# Mutating a nanobody against an Entotheonella ACT domain-containing protein

The target is an ACT domain-containing protein from Entotheonella.

Target sequence: MSCILRIILNSVNSLDEFKSIFSDNNIEIRHLNSDKSKYVILLEFNENIILDTLESYIEANQSDIISYRFIISIDTEYDTRIIDVPDNVVEAIRRLGGDVRFKYTFIDEDMDEDMDES

Starting nanobody, numbered sequentially along the chain: QVQLVESGGGSVQAGGSLRLSCAASGVGNNVLREGWFRQAPGKQREFVAAILVKVGYPYYADSVKGRFTITRDNAKNTMYLQMDSLKPEDTAVYYCNATVRFPGGRPENYWGQGTQVTVSS

Co-folded model of the target and the binder:
Amino acid sequence: MSCILRIILNSVNSLDEFKSIFSDNNIEIRHLNSDKSKYVILLEFNENIILDTLESYIEANQSDIISYRFIISIDTEYDTRIIDVPDNVVEAIRRLGGDVRFKYTFIDEDMDEDMDES
Amino acid sequence: QVQLVESGGGSVQAGGSLRLSCAASGVGNNVLREGWFRQAPGKQREFVAAILVKVGYPYYADSVKGRFTITRDNAKNTMYLQMDSLKPEDTAVYYCNATVRFPGGRPENYWGQGTQVTVSS
């Protein structure tokens, strides 16, 4: 299970600010595929995220943020699964709001072995 | 009613130091971010340094990291930029900027009038 915060921005200044503040975090940055004037930040959400700093960044850049979303990715060998969302992720969702998306990927051990040989 | 007043600009030889101040009035406890931008003749205005005020988190442009230090006295609503190891390329007009959100409003940007910094070889 992994958690990513996706932020969409329309300002290079807000993007550069994000890079400066979160330089020690795991981030990926690209243009939005459907509109190259917009930027996409993918921030890996882990124990090193300081929520007060992230919240302050979002508040100060509210006019440049188009949207943000938590993406919780789950890989499983089963057709059903119970997961526990980490407490810091639950707190982040509660404090920041925004959309939450669950991404489910079924992994078959036999299928994975065949795909690796391909 | 929001006013930002810069002070501390001047002329200095390369390797020297200057300290800029920005006094904010009419802002109360509503400042989200405060910082410095600069503009040299014939160039676009560029970011220098800023603070996320609620958390006290400073950040810097790569060109000034390690040489400039930004601090804020929250009780006085006054921000400072300590500029050390100055280079001729630091010559510019320096502008104070604040992002302020009053209750019920949207964040808005305010600017000072600028203060000249000149660094001679």
């Amino acid at each position: 299970m992994s958690c990513i915060l996706r932020i969409i921005l329309n300002s290079v200044n807000s993007l550069d600010e994000f890079k400066s503040i979160f330089s020690d975090n795991n981030i990926e940055i690209r243009h939005l595929n459907s509109d190259k004037s917009k930027y996409v930040i993918l921030l890996e959400f882990n124990e090193n995220i300081i929520l007060d700093t992230l919240e302050s960044y979002i508040e100060a850049n509210q006019s440049d943020i188009i949207s943000y979303r938590f993406i919780i990715s789950i890989d499983t060998e089963y057709d059903t699964r119970i997961i526990d969302v980490p407490d810091n992720v639950v707190e982040a969702i509660r404090r920041l709001g925004g959309d939450v998306r669950f991404k489910y990927t079924f992994i078959d051990e036999d299928m994975d072995e065949d795909m690796d040989e391909s | 009613q929001v006013q930002l007043v810069e002070s501390g600009g001047g002329s200095v030889q390369a390797g020297g130091s200057l300290r800029l101040s920005c006094a904010a009035s009419g802002v109360g406890n509503n400042v989200l971010r405060e910082g410095w931008f600069r503009q040299a003749p014939g160039k676009q205005r560029e970011f220098v340094a800023a603070i996320l005020v609620k958390v006290g988190y400073p950040y810097y442009a790569d060109s000034v990291k390690g040489r400039f230090t930004i601090t804020r006295d929250n009780a006085k609503n006054t921000m400072y930029l300590q500029m050390d190891s100055l280079k001729p390329e630091d010559t510019a007009v320096y502008y104070c900027n604040a992002t302020v959100r009053f209750p019920g409003g949207r964040p808005e940007n305010y600017w000072g009038q600028g203060t000249q910094v000149t660094v001679s070889s």

All structures and binding outcomes here are computed predictions, and none has been checked by experiment.

## Trial 1: E34Q

The binder's E34, in the CDR1 loop, has no consistent contact with the target. Would E34Q, which removes its negative charge, be predicted to disrupt binding?

Result: No, it enhances predicted binding, and the variant becomes the incumbent, the design that subsequent mutations build on. Q34 makes no consistent contact either, so contacts don't explain the gain. Shedding a negative charge may help near an acidic target surface.

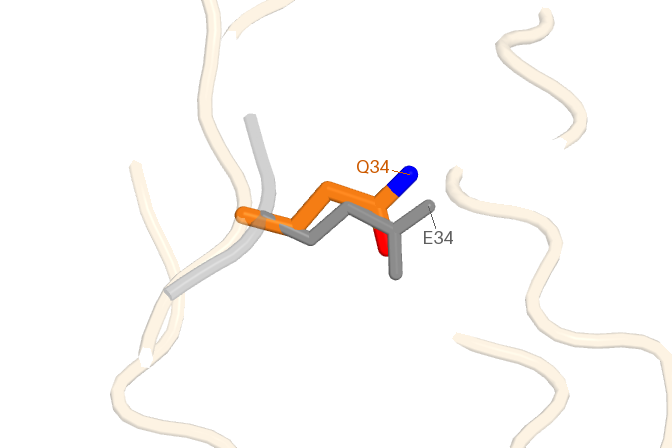
E34Q, with the old side chain gray and the new one orange; target residues, blue in close-ups, are too distant to appear here. Only one of the repeated predictions is pictured each time, with dashes for its possible hydrogen bonds; only those that persist from model to model count as bonds in the text.

## Trial 2: L32Y

Also in CDR1, L32 rests against the target's E59 and A60. If we make L32Y, do we lose predicted affinity?

Result: Yes, it falls sharply, and leucine stays. The variant cannot be placed reliably on the target, so its contacts are unknown. Tyrosine's rigid ring may be too bulky for this spot.

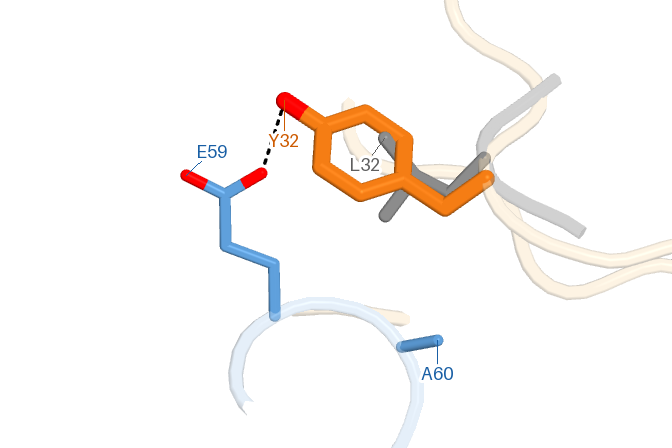
L32Y, shown with target residues E59 and A60.

## Trial 3: L32F

L32F replaces the same leucine, beside the target's E59 and A60, with a ring that lacks tyrosine's hydroxyl. How does predicted affinity change?

Result: Predicted affinity drops steeply, and the incumbent stands. Again no dependable binding arrangement emerges. The shared outcome suggests that the trouble lies with the ring itself.

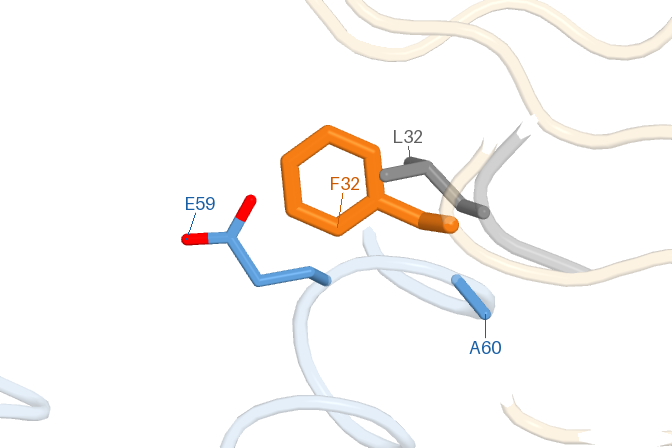
L32F beside the target's E59 and A60.

## Trial 4: R33Y

The binder's R33, in CDR1, lies against the target's E17 and A60, forming a salt bridge with E17 and a hydrogen bond to N61. Should R33Y be considered a predicted downgrade from the incumbent?

Result: Yes, a large one, and it is discarded. The model is unsure where this variant sits. Tyrosine gives up the positive charge and may also fit poorly where a flexible arginine lay.

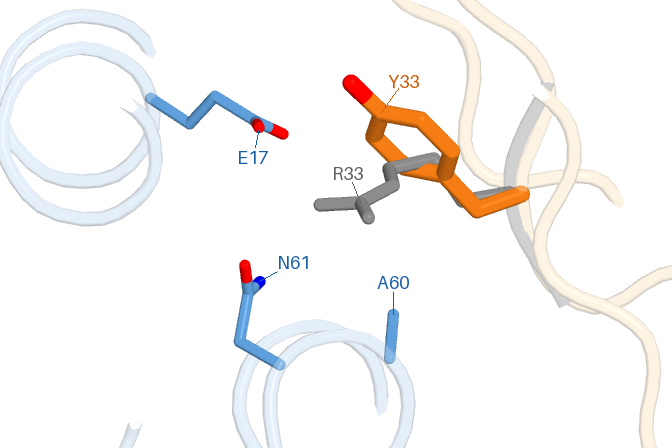
R33Y laid onto the earlier design's pose, with target residues E17, A60 and N61.

## Trial 5: R33L

R33L puts a branched hydrocarbon in place of the arginine that reaches the target's E17, A60 and N61. Is it a help, a hindrance or neither for predicted binding?

Result: A major hindrance in the model, so R33 remains. L33 keeps only the contact with A60, and the binder's T99 loses its own contact with that residue. A greasy side chain probably makes a poor neighbor for the polar E17 and N61.

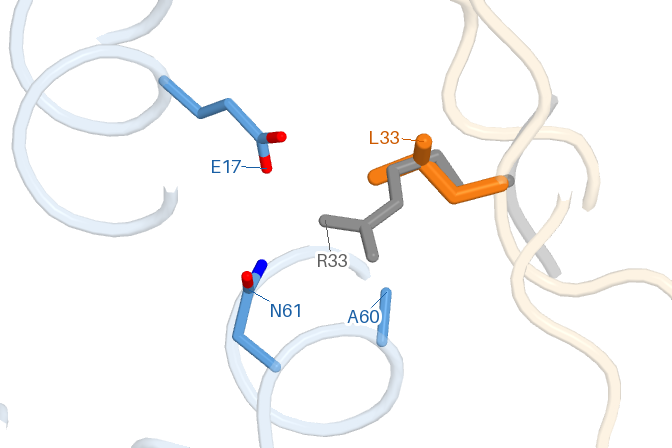
R33L with the target's E17, A60 and N61.

## Trial 6: R33T

Threonine is small and polar, without the reach or charge that lets R33 pair with the target's E17. Would R33T disrupt modeled binding?

Result: No, predicted binding looks undisturbed, though with no clear gain the incumbent stays. T33 only grazes the target's A60, and the binder's L52 loses contact with the target's Y57. The salt bridge thus appears dispensable, and tyrosine and leucine more likely suffer from their hydrophobic bulk.

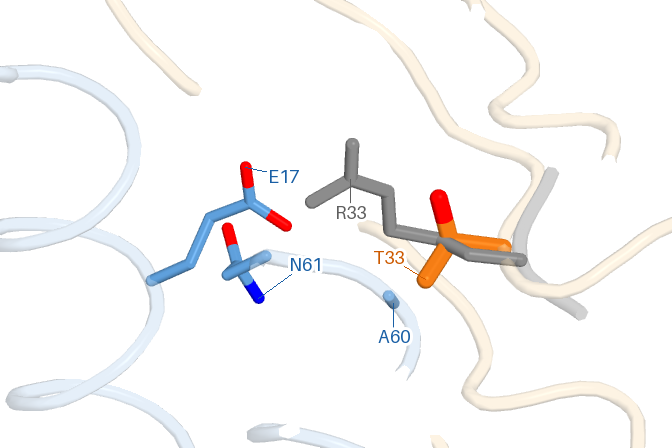
R33T alongside target residues E17, A60 and N61.

## Trial 7: R101L

In CDR3, the binder's R101 leans on the target's E59 and forms a salt bridge with it. If we make R101L, do we lose predicted affinity?

Result: No, it is roughly kept, and the incumbent is unchanged. L101 hardly reaches E59, which suggests that this charge pair adds little overall, as is common when water competes for both partners.

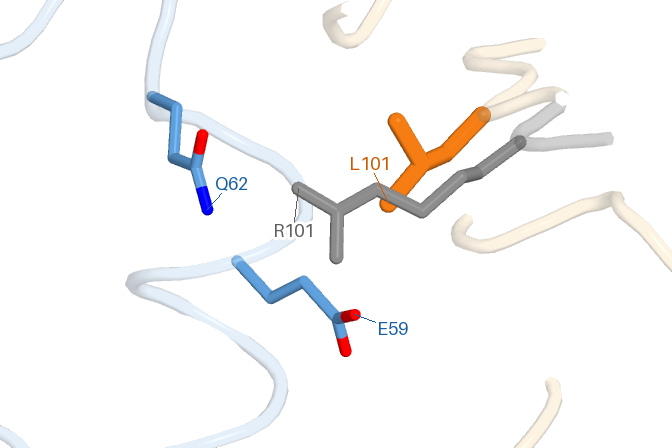
R101L with the target's E59 and Q62.

## Trial 8: Y59I

The binder's Y59, in CDR2, lies across the target's E17, S20 and I21 and hydrogen-bonds to E17. What does Y59I do to predicted affinity?

Result: Predicted affinity falls a long way, so tyrosine stays. I59 still meets E17 and I21, but the hydrogen bond and the S20 contact vanish, as does a hydrogen bond from the binder's Y60 backbone to S20. Isoleucine seems too short to cover this stretch of helix.

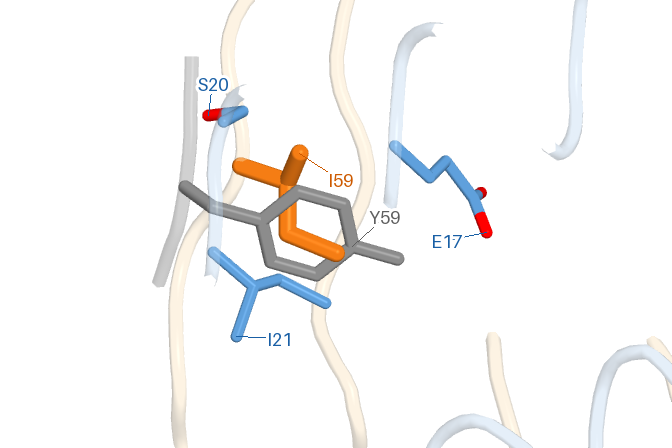
Y59I beside target residues E17, S20 and I21.

## Trial 9: Y59F

Y59F keeps the ring that covers the target's E17, S20 and I21, removing only the hydroxyl. Is this variant a predicted downgrade?

Result: Yes, a downgrade, though milder than Y59I, and it is set aside. F59 touches E17 and I21 but loses S20 and the hydrogen bond. The binder's framework residues F37 and F47 also part from the target's N13 and E17, respectively. Both ring and hydroxyl appear to contribute.

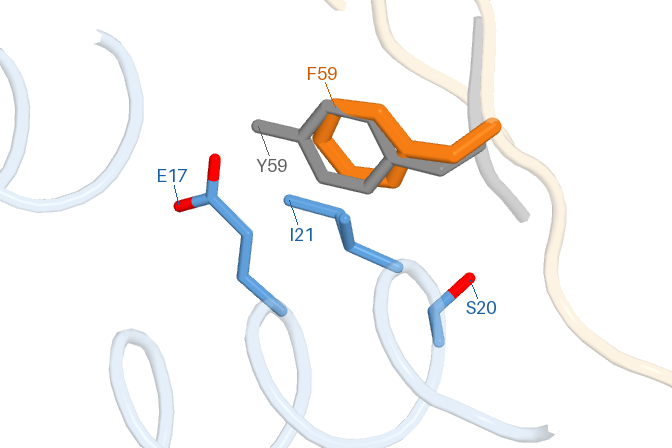
Y59F with the target's E17, S20 and I21.

## Trial 10: L32R

L32R places a long, positive side chain where the binder's leucine meets the target's E59 and A60. What is the verdict for predicted binding: help, hindrance or neither?

Result: Neither, really, and leucine is retained. R32 forms a salt bridge with E59 but leaves A60. The backbones of the binder's R45 and F47 gain hydrogen bonds to the target's N13, while its L52 trades the target's Y57 for T53. The binder's R33 loses its close fit against E17 and its hydrogen bond to N61. Gains and losses may cancel, with flexibility letting arginine fit where rings struggle.

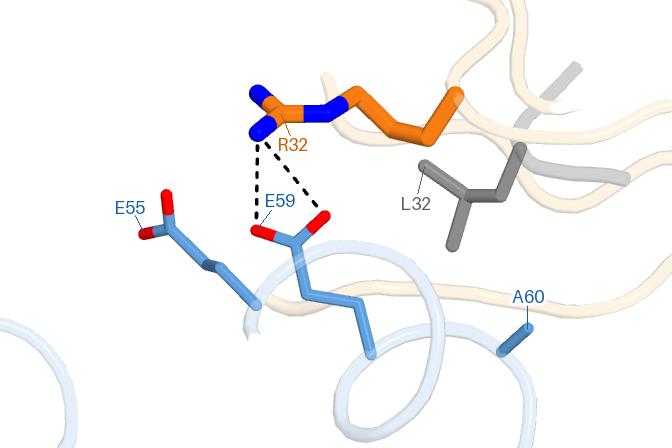
L32R with target residues E55, E59 and A60.

## Trial 11: V55K

The binder's V55, in CDR2, sits against the target's acidic D52. Would introducing a positive charge with V55K be expected to disrupt binding?

Result: Yes, predicted binding is badly disrupted, and valine stays. No trustworthy placement emerges to show why. The site may need a compact side chain, and a nearby opposite charge does not guarantee a useful salt bridge.

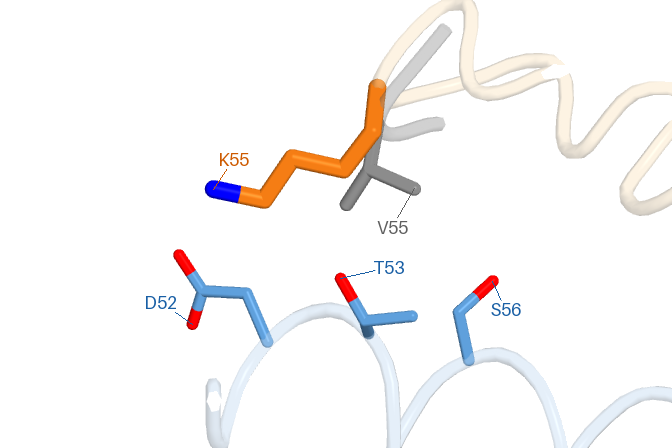
V55K laid onto the earlier design's pose, with the target's D52, T53 and S56.

## Trial 12: Y59R

The binder's Y59 hydrogen-bonds to the target's E17 and also covers S20 and I21. If we put a positive charge there with Y59R, do we lose predicted affinity?

Result: Yes, it falls heavily, and the mutation is dropped. R59 touches E17 and S20 but forms no salt bridge, and it loses I21 and the hydrogen bond. The binder's R33 and V55 gain contacts, while F37, F47 and Y60 lose theirs with the target's N13, E17 and S20. Tyrosine may help seat the neighboring framework.

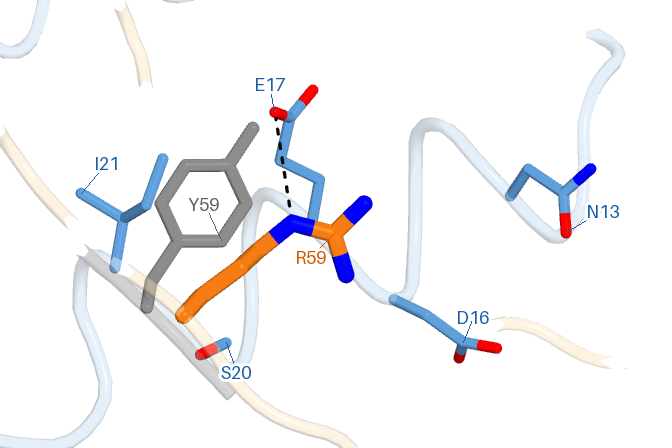
Y59R among target residues N13, D16, E17, S20 and I21.

## Trial 13: Y57L

The binder's own Y57, in CDR2, contacts the target's I21 and T53 and hydrogen-bonds to the I21 backbone. How does predicted affinity respond to Y57L?

Result: Predicted affinity rises, making E34Q+Y57L the incumbent. L57 only brushes I21 and T53, and the hydrogen bond is gone, so the contacts don't account for the improvement. Perhaps the larger ring is awkward to accommodate.

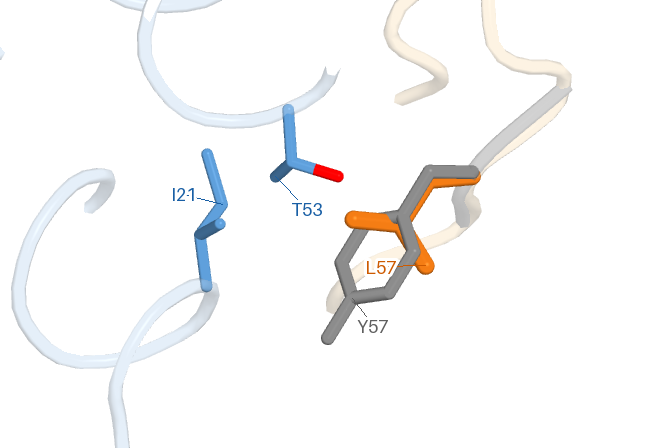
Y57L beside the target's I21 and T53.

## Trial 14: N109W

In CDR3, the binder's N109 just skims the target's S63. Should the much larger side chain of N109W count as a predicted downgrade?

Result: No, it is essentially a lateral move and is not adopted. W109 makes glancing contact with the target's E17, N61, S63 and D64. Meanwhile the binder's R33 loses its hold on A60 and N61, and its R101 no longer lies snugly against E59. The added bulk seems to trade existing contacts for faint ones.

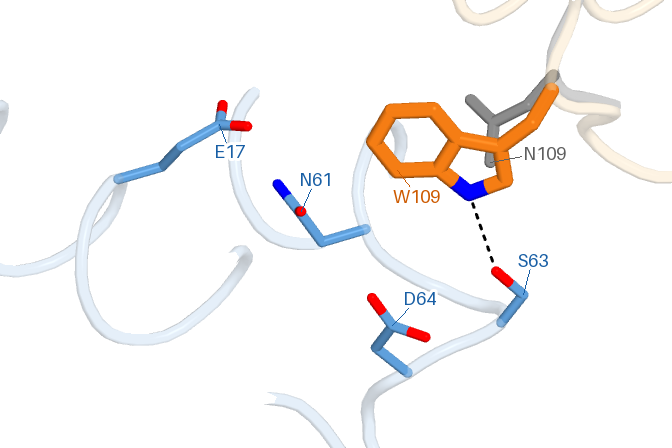
N109W with target residues E17, N61, S63 and D64.

## Trial 15: L32Y

With Y57L in place, the binder's L32 still rests on the target's E59 and A60. In this background, does L32Y help predicted binding, hinder it or do neither?

Result: It is a severe predicted hindrance, and the incumbent holds. Y32 touches E59 but not A60, and the binder's P107 also reaches E59. The binder's R33 loses its close fit against E17 and its bond to N61, and its L52 leaves the target's Y57. The tolerated L32R shares those losses, so the ring's shape remains the likelier cause.

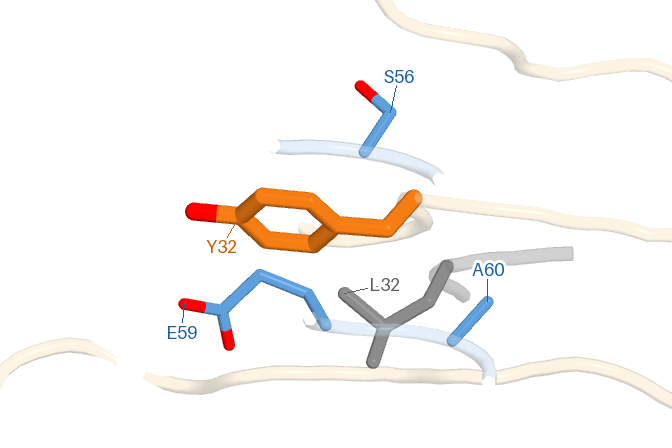
L32Y with the target's S56, E59 and A60.

## Trial 16: L32V

L32V shortens the binder side chain that meets the target's E59 and A60 while keeping it hydrophobic. Would it disrupt modeled binding?

Result: No, it enhances predicted binding and joins the incumbent. V32 sits against the target's S56 instead. The binder's F47, L52 and K54 gain contacts with the target's N13, T53 and D52, respectively, although R33 and L52 suffer the same losses as with L32Y. A smaller residue may let the surrounding surfaces settle together.

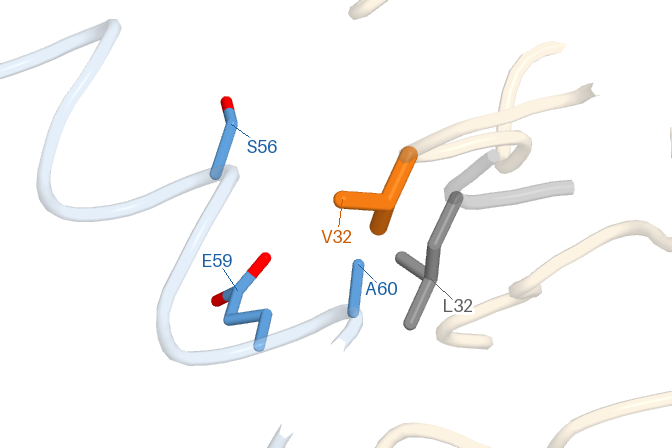
L32V beside target residues S56, E59 and A60.

## The final design: L32V+E34Q+Y57L

The best design overall carries L32V+E34Q+Y57L. It is predicted to bind far better than the starting nanobody, and its interface is modeled with confidence.

Final sequence: QVQLVESGGGSVQAGGSLRLSCAASGVGNNVVRQGWFRQAPGKQREFVAAILVKVGLPYYADSVKGRFTITRDNAKNTMYLQMDSLKPEDTAVYYCNATVRFPGGRPENYWGQGTQVTVSS

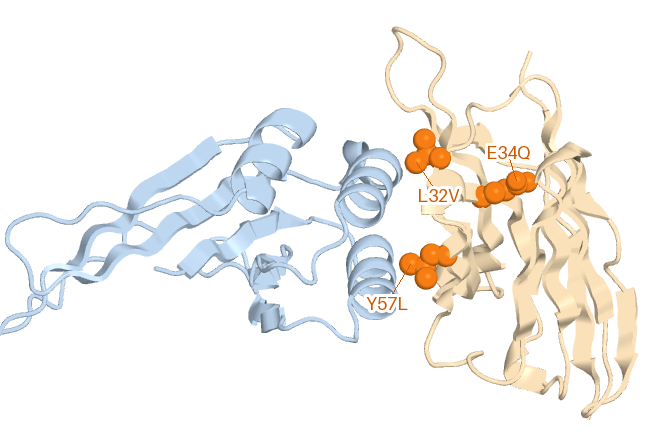
The final complex, with the target pale blue, the binder pale orange and the side chains of L32V+E34Q+Y57L as orange spheres.

## What this target wants from a binder

The predictions favor tyrosine at binder position 59, where it spans the target's E17, S20 and I21 and hydrogen-bonds to E17. Every replacement tried does worse. The binder's framework extends this patch, with F37, R45 and F47 engaging the target's N13 and the Y60 backbone bonding to S20.

Against the target helix bearing D52, T53 and S56, the favored design uses modest hydrophobic side chains: V32, L52 and V55, though L52 is never varied. The predictions also prefer leucine to tyrosine at binder position 57, and glutamine to glutamate at 34, despite little or no direct contact.

The binder's R33, K54 and R101 form salt bridges with the target's E17, D52 and E59, respectively. Yet R33T and R101L each change little, so neither charge looks essential. K54 is untested and also lies near the target's like-charged R95.

The predictions argue against aromatic rings at binder position 32, large hydrophobic residues at 33, lysine at 55 and giving up tyrosine at 59. On this surface, they favor a good fit over extra bulk or extra positive side chains.